Study questions on a designed minibinder for an actinomycete polyketide cyclase

The target is a polyketide cyclase from Actinomycetota, possibly one domain of a longer protein: MRYADGPGAQCEVFVQAPVERVWALVTDIELPARLSPELQRVAWLDGAAGPAVGARFEGHNSRPSMRDWRTVSEVVELAEHRVFAWAVMDADGRFGDPVSEVAGALARWRFDLVPEGGSTRVRHSAVIGPGRSGVVLAIESRPEAEEKIVAFRLGELRTGMAATLEGIKSLAESGG
The binder is a 69-residue minibinder, and this starting design serves as the first baseline: ELSEDEKEMILELLEEFQEENRDDPNKNAKEEFKDFFDYIKKHRGRDPENSEEILDYAVLLFLSLFSEF

Co-folded model of the target and the binder:
Amino acid sequence: MRYADGPGAQCEVFVQAPVERVWALVTDIELPARLSPELQRVAWLDGAAGPAVGARFEGHNSRPSMRDWRTVSEVVELAEHRVFAWAVMDADGRFGDPVSEVAGALARWRFDLVPEGGSTRVRHSAVIGPGRSGVVLAIESRPEAEEKIVAFRLGELRTGMAATLEGIKSLAESGG
Amino acid sequence: ELSEDEKEMILELLEEFQEENRDDPNKNAKEEFKDFFDYIKKHRGRDPENSEEILDYAVLLFLSLFSEF
């Protein structure tokens, strides 16, 4: 699969908790920072206090031996207890010209929730591109390896999404 | 196909590169990719049998540093 094909990945988990409980977890944008082994900060921007279509939040990524970098995300879909989706933008131009609009997003992320008899089925999905990202820079460095590079990134995404879903499951089920 | 020793060598080169380059706040990711690739090419030895596989593996390792999830 090539970058221009809109490659993506998804994972699914069954959570033995009510949809309202799971919804509170998946819409808590600070939750990934609390679950991450790498320090991250996430905050709503421009006076936003929580999820709403058009609301923006920033994320700060910190890794040892790497300089911090920032993303800005915009909520693109919100349907209470069903869908939470956002688009990630390279606002500071880490990978090219700065991007401030959803059309140039480098990734899109999504949660879908389905209530099932007092429990909840959760799907977490991601699509990379069309905007510039580390994947594009890797492809530009090794164009002949494009399919390998895309497959590698999708594997990383799937691993990360599975870990996020297991974290959400553990938290939701431990709280009753 | 890279051996485990070759993969470990590339990982060690990445760690060395990161130590030498951690304090350049104005370098963008494109420059970082270029500089790392140049670093790998200098240290992989002249005319290695697995030259293309080394570069492919190096790019994957470096890409993994830009994970935003």
Every structure, contact and binding effect discussed here is computed by a prediction model; none is measured.

What happens when the edit L63->S is made in the binder's third helix? Predicted affinity falls sharply, so the baseline stays as it is. In the baseline, L63 packs against target residues G134, V135, A138 and R153. S63 keeps only faint contact with G134 and A138. The likely reason is that serine is too small and too polar to replace leucine's greasy bulk here.

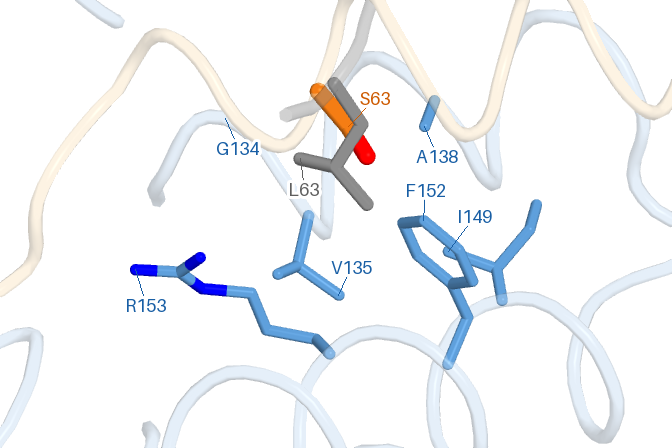
Close-up of L63->S, with the old side chain in gray, the new one in orange and target residues G134, V135, A138, I149, F152 and R153 in blue. In every panel, a dashed line is a polar contact in that particular model; a bond that most other predictions lack is treated as absent in the text.

What if position 63 gets a large aromatic ring instead, with L63->Y made alongside N28->F in the loop before helix 2? This variant is expected to hurt binding badly, and the baseline is kept. L63 has the packing just described, while N28 only grazes the target's R94. With both edits in place, the model no longer places either new side chain with confidence. Tyrosine may be too big for the space leucine fills, but the two edits came together, so the blame cannot be assigned.

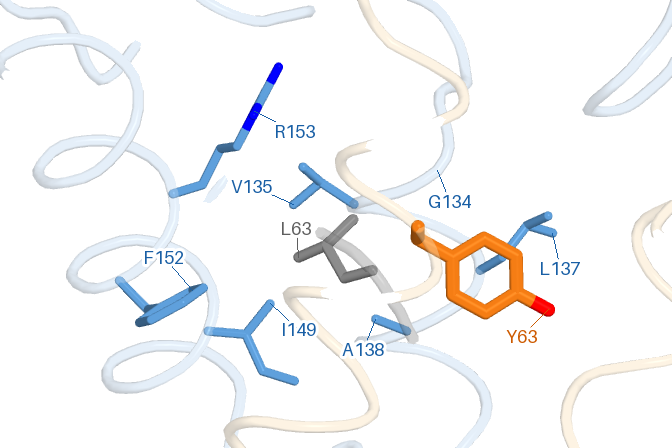
Close-up of L63->Y, with target residues G134, V135, L137, A138, I149, F152 and R153.

Does the acid at position 56, also in helix 3, have to stay an acid? The edit is D56->T. It is predicted to be tolerated, with binding about level, and the baseline does not change. D56 forms salt bridges with the target's R142 and K148. T56 gives up that charge but hydrogen-bonds to R142 and packs against K148. A small polar side chain can apparently stand in for the acid, perhaps because it still offers these two residues a partner.

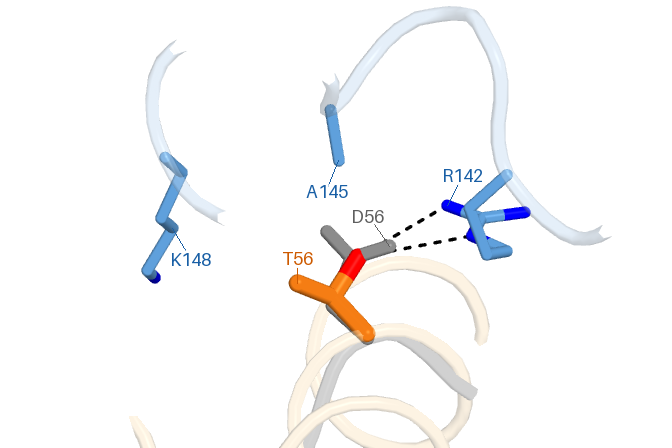
Close-up of D56->T, with target residues R142, A145 and K148.

Can two small residues be swapped for aromatic ones, A29->F in helix 2 and S64->Y in helix 3? The pair is predicted to be strongly damaging, and it is not carried forward. A29 packs against the target's R94 and F95, and S64 against its F152. In the variant, neither F29 nor Y64 has a reliable predicted position. Both edits add a lot of bulk where a small side chain was already in contact, which may be the trouble, though nothing here separates one from the other.

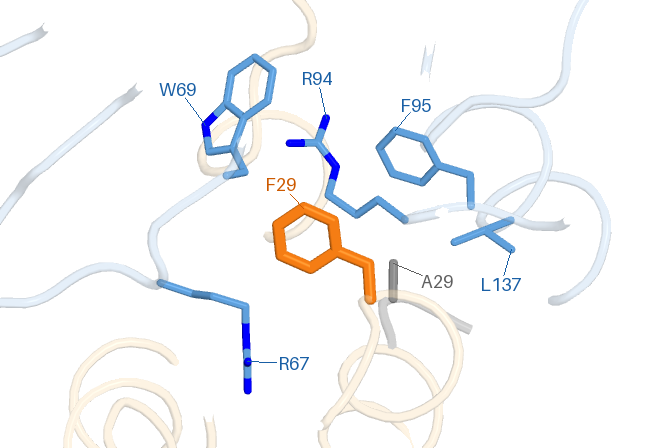
Close-up of A29->F, with target residues R67, W69, R94, F95 and L137.

How does the design respond to E32->N in helix 2 together with L60->M in helix 3? Computed binding barely moves, and the baseline stands. E32 makes a salt bridge with the target's R94, whereas N32 has no lasting contact. M60 keeps all of L60's packing, on K148, I149 and F152. Methionine is close to leucine in size and greasiness, which probably explains how it holds those contacts. Losing the charge at 32 has no visible cost in this pairing.

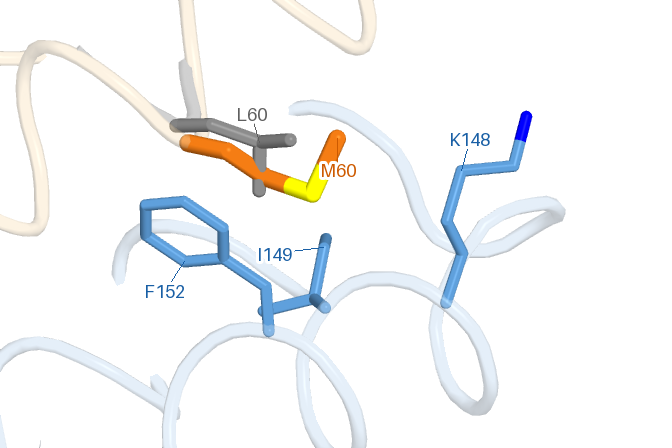
Close-up of L60->M, with target residues K148, I149 and F152.

What do two glutamines do, D56->Q in helix 3 and F66->Q in the loop after it? Predicted affinity drops by a large margin, and the baseline is unchanged. D56 brings its salt bridges to R142 and K148, and F66 packs on the target's M66 and F95. Neither glutamine is confidently placed. D56->T alone was tolerated, so losing the acid need not be ruinous. That makes the loss of an aromatic ring beside greasy M66 and F95 a reasonable suspect, but not a proven one.

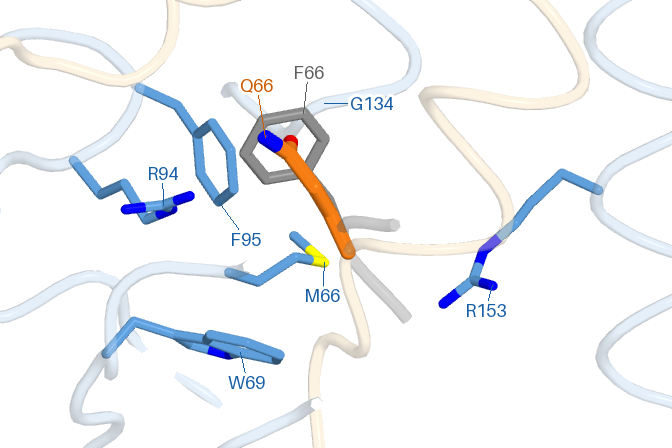
Close-up of F66->Q, with target residues M66, W69, R94, F95, G134 and R153.

Is a polar side chain the best choice at position 18, in helix 1, or would a greasy one do better? The edit is Q18->L. It is expected to help, and the variant becomes the new baseline. The contacts do not show why: Q18 packs on the target's S65, while L18 hardly meets it, and L60 also loses its packing on K148. The gain has to be taken as a prediction without a visible cause.

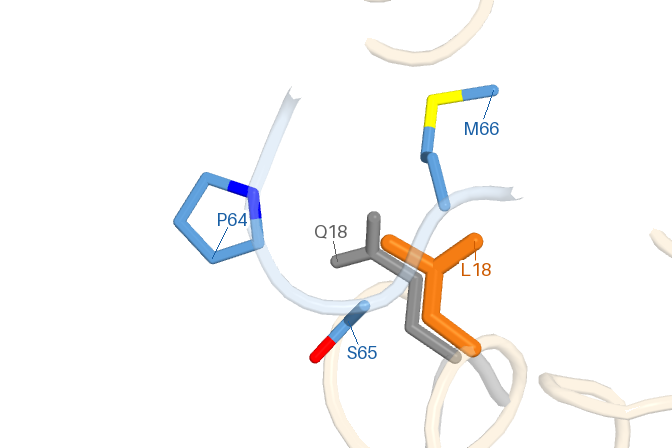
Close-up of Q18->L, with target residues P64, S65 and M66.

From this new baseline, what follows if two acids become bases, E32->R in helix 2 and E68->R near the end of the chain? This is predicted to be severely damaging, so the L18 design remains the baseline. E32 forms salt bridges with the target's R67 and R94; R32 has no steady contact. E68 forms a salt bridge with R153, packs on L106, A107, W109 and R153, and hydrogen-bonds to W109 through its backbone. R68 keeps only packing, on W109 and L157. Placing positive charge near the target's arginines probably creates repulsion, though the share of each edit is unknown.

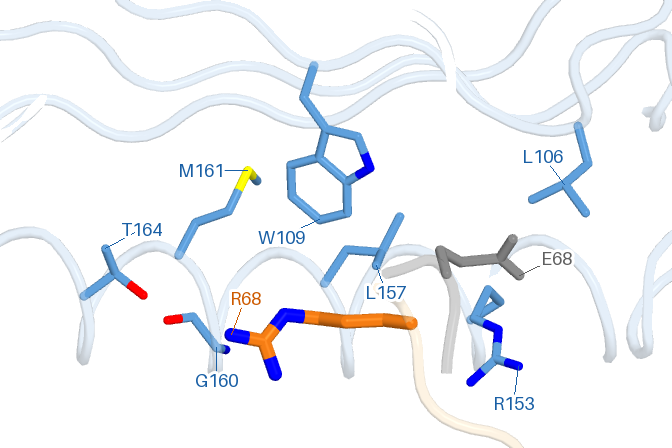
Close-up of E68->R, with target residues L106, W109, R153, L157, G160, M161 and T164.

What if the acid at 68 is kept but shortened, E68->D, while the last residue is changed by F69->S? Predicted affinity rises, and this variant becomes the baseline. D68 keeps the salt bridge with R153, the backbone hydrogen bond to W109 and packing on L106, but loses its packing on A107, W109 and R153. S69 keeps the backbone hydrogen bond to T71 and gives up F69's packing on W109. The retained charge may help preserve the link to R153. Nothing in the contacts accounts for an actual gain, or says which edit brings it.

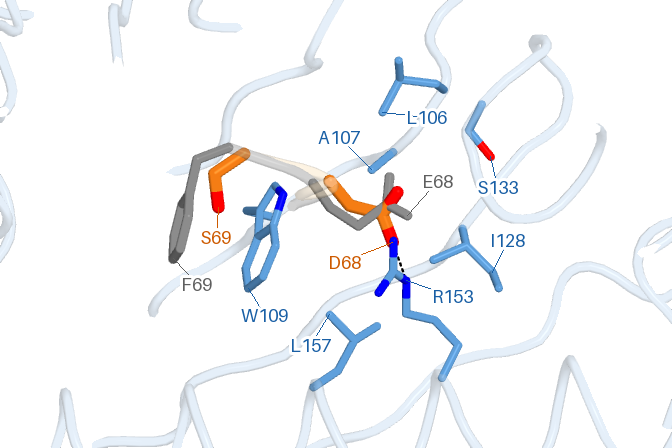
Close-up of E68->D and F69->S, with target residues L106, A107, W109, I128, S133, R153 and L157.

Returning to position 60 in helix 3, how does a tyrosine fare there, as the single edit L60->Y? Computed binding goes down clearly, and the baseline holds. L60 packs on the target's I149 and F152. Y60 touches both and adds K148, so the count of neighbors is no guide here. Elsewhere, E52 loses its backbone hydrogen bond to R142. Tyrosine's extra size and its polar hydroxyl may suit this greasy spot less well than leucine or methionine.

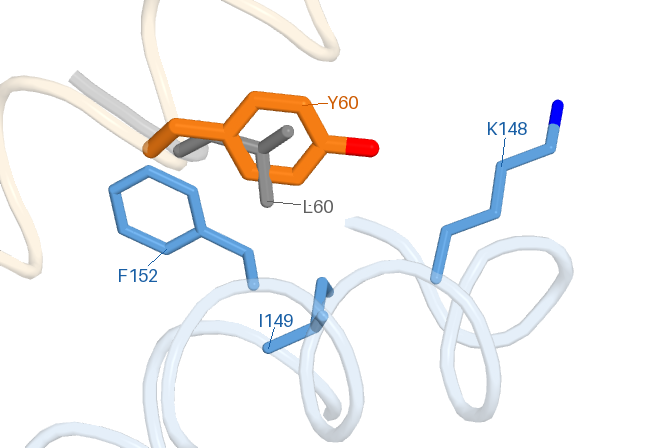
Close-up of L60->Y, with target residues K148, I149 and F152.

Can the loop near the end of the chain accept a proline, with S67->P? It can, according to the model: predicted affinity is essentially the same, and the baseline is retained. S67 packs against the target's W69, and so does P67. Since the contact survives, a neutral result is unsurprising.

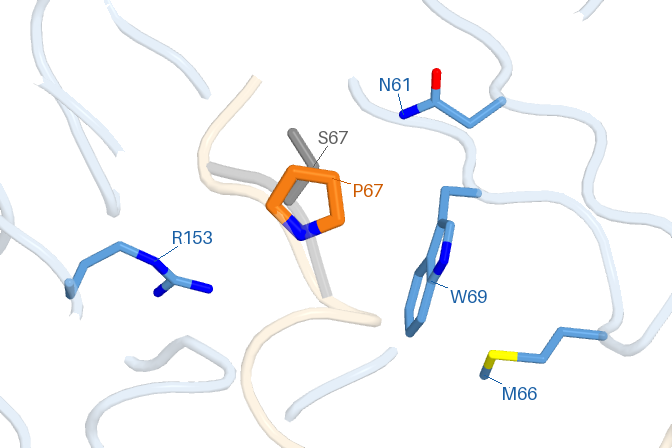
Close-up of S67->P, with target residues N61, M66, W69 and R153.

Does the length of the acid at position 52, in helix 3, matter? The edit is E52->D. It is predicted to be tolerated, leaving binding about where it was and the baseline in place. Both acids form a salt bridge with the target's R142, and both sit near E144, which carries the same negative charge. Only the backbone hydrogen bond to R142 disappears. Keeping the charge that attracts R142 is probably what matters most here.

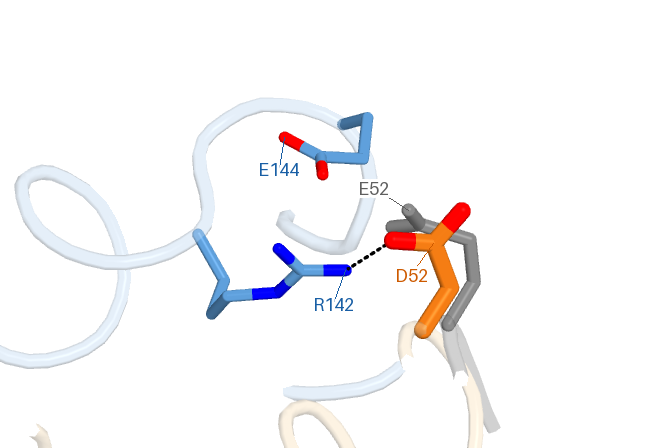
Close-up of E52->D, with target residues R142 and E144.

What comes of P25->K, in the loop before helix 2, combined with I40->V within helix 2? Predicted affinity is practically unmoved, and the baseline continues. Neither P25 nor I40 has a steady target contact. K25 just brushes R67, and V40 still touches nothing. Edits at positions that make little contact would be expected to have little effect.

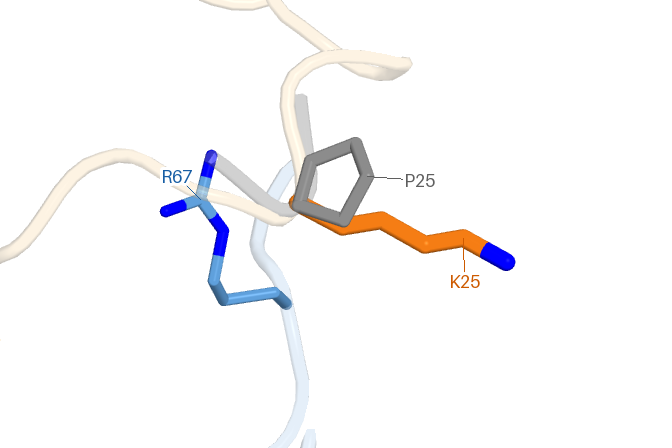
Close-up of P25->K, with target residue R67.

How much does trimming two greasy side chains matter, F37->L in helix 2 and V59->T in helix 3? Not noticeably: computed binding stays level, and so does the baseline. F37 packs on the target's S141 and R142, contacts that L37 makes only weakly. V59 packs on A138, R142 and I149, and T59 keeps the first two. Threonine is nearly valine's size, which may be why it fits.

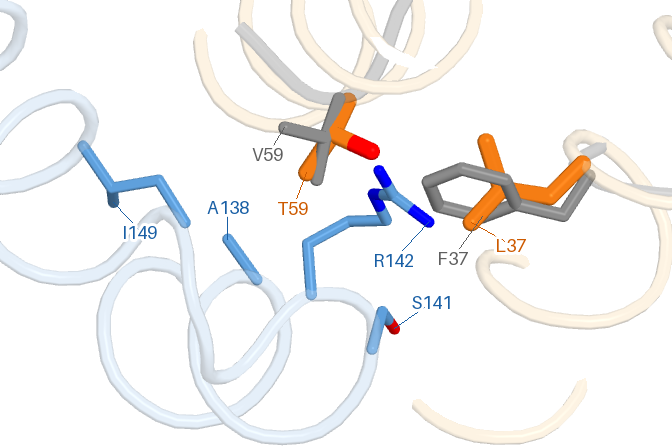
Close-up of V59->T and F37->L, with target residues A138, S141, R142 and I149.

Do larger aromatics suit E32->W in helix 2 and L65->Y at the end of helix 3? Together they are expected to hurt, and the baseline is not replaced. W32 packs on the target's M66 but gives up E32's salt bridges with R67 and R94. Y65 keeps L65's packing on M66 and adds R63. The lost charge pairing is one possible cause, yet N32 was tolerated without it, so the reason remains open.

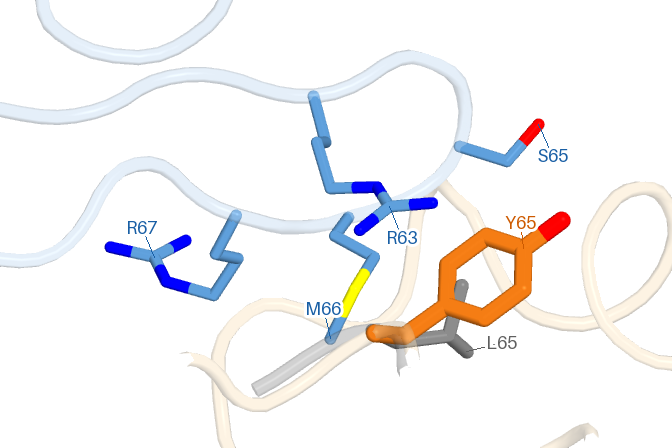
Close-up of L65->Y, with target residues R63, S65, M66 and R67.

At position 18, now leucine, does another greasy side chain serve as well, when L18->M is joined by N21->H in the same helix? The pair is predicted to be neutral, and the baseline keeps L18 and N21. L18 has no steady contact, while M18 packs on the target's S65 and M66. N21 lightly touches R67, and H21 does not. The added packing brings no predicted benefit.

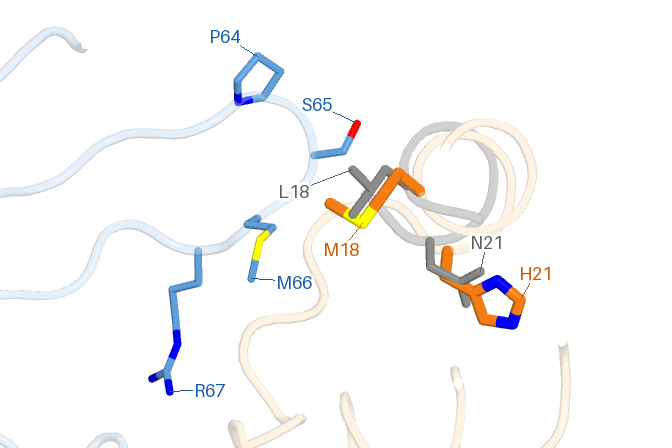
Close-up of L18->M and N21->H, with target residues P64, S65, M66 and R67.

Finally, if threonine is accepted at position 59, is a much larger phenylalanine, V59->F? Predicted affinity falls steeply, and the baseline stays. F59 keeps V59's packing on A138, R142 and I149 and even adds S141. In exchange, F37 loses its packing on S141 and R142, and E52 its backbone hydrogen bond to R142. The bigger ring probably crowds out its neighbors' contacts.

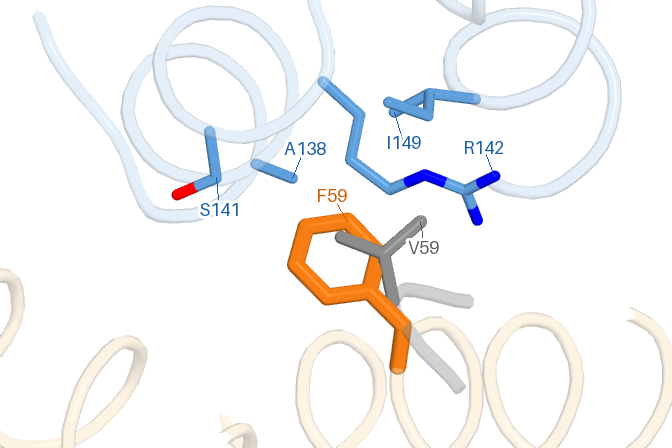
Close-up of V59->F, with target residues A138, S141, R142 and I149.

The best design overall is therefore the start plus Q18->L, E68->D and F69->S, with higher predicted affinity than the starting design: ELSEDEKEMILELLEEFLEENRDDPNKNAKEEFKDFFDYIKKHRGRDPENSEEILDYAVLLFLSLFSDS

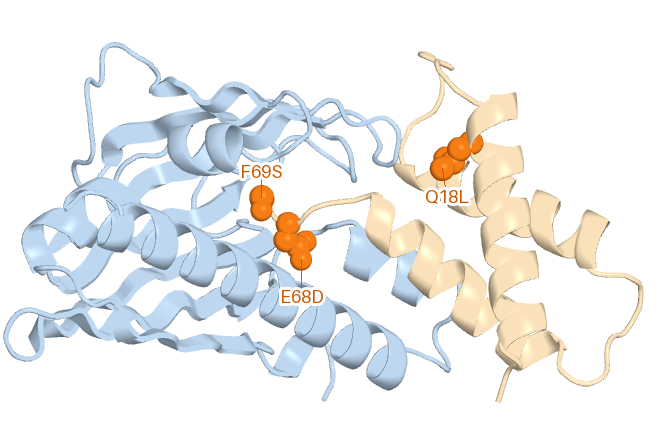
The whole final complex, with the target in pale blue, the binder in pale orange and the side chains that differ from the start as orange spheres.

What does this target want from a binder? The predictions favor a greasy helix 3 whose side chains are the right size. L63 is the clearest case: serine alone is strongly damaging, and tyrosine fails in a pair. Position 60 favors leucine or a similar methionine over tyrosine, and position 59 favors something the size of valine or threonine, not phenylalanine. Around these, the target presents positive charge at R67, R94, R142, K148 and R153. An acid suits position 52, in either length, and position 68, where aspartate is part of an improved pair. At 56 an acid works, but threonine does too. At 32, losing the acid is tolerated in one pair, while arginine belongs to a badly failing one, so bases are best avoided there and at 68. Leucine is favored over glutamine at 18, for reasons the contacts do not reveal. Keeping A29, S64 and F66 is the cautious choice, since each was changed only within a pair that failed. Above all, more contacts do not guarantee stronger predicted binding: Y60 and F59 both gain neighbors and still lose.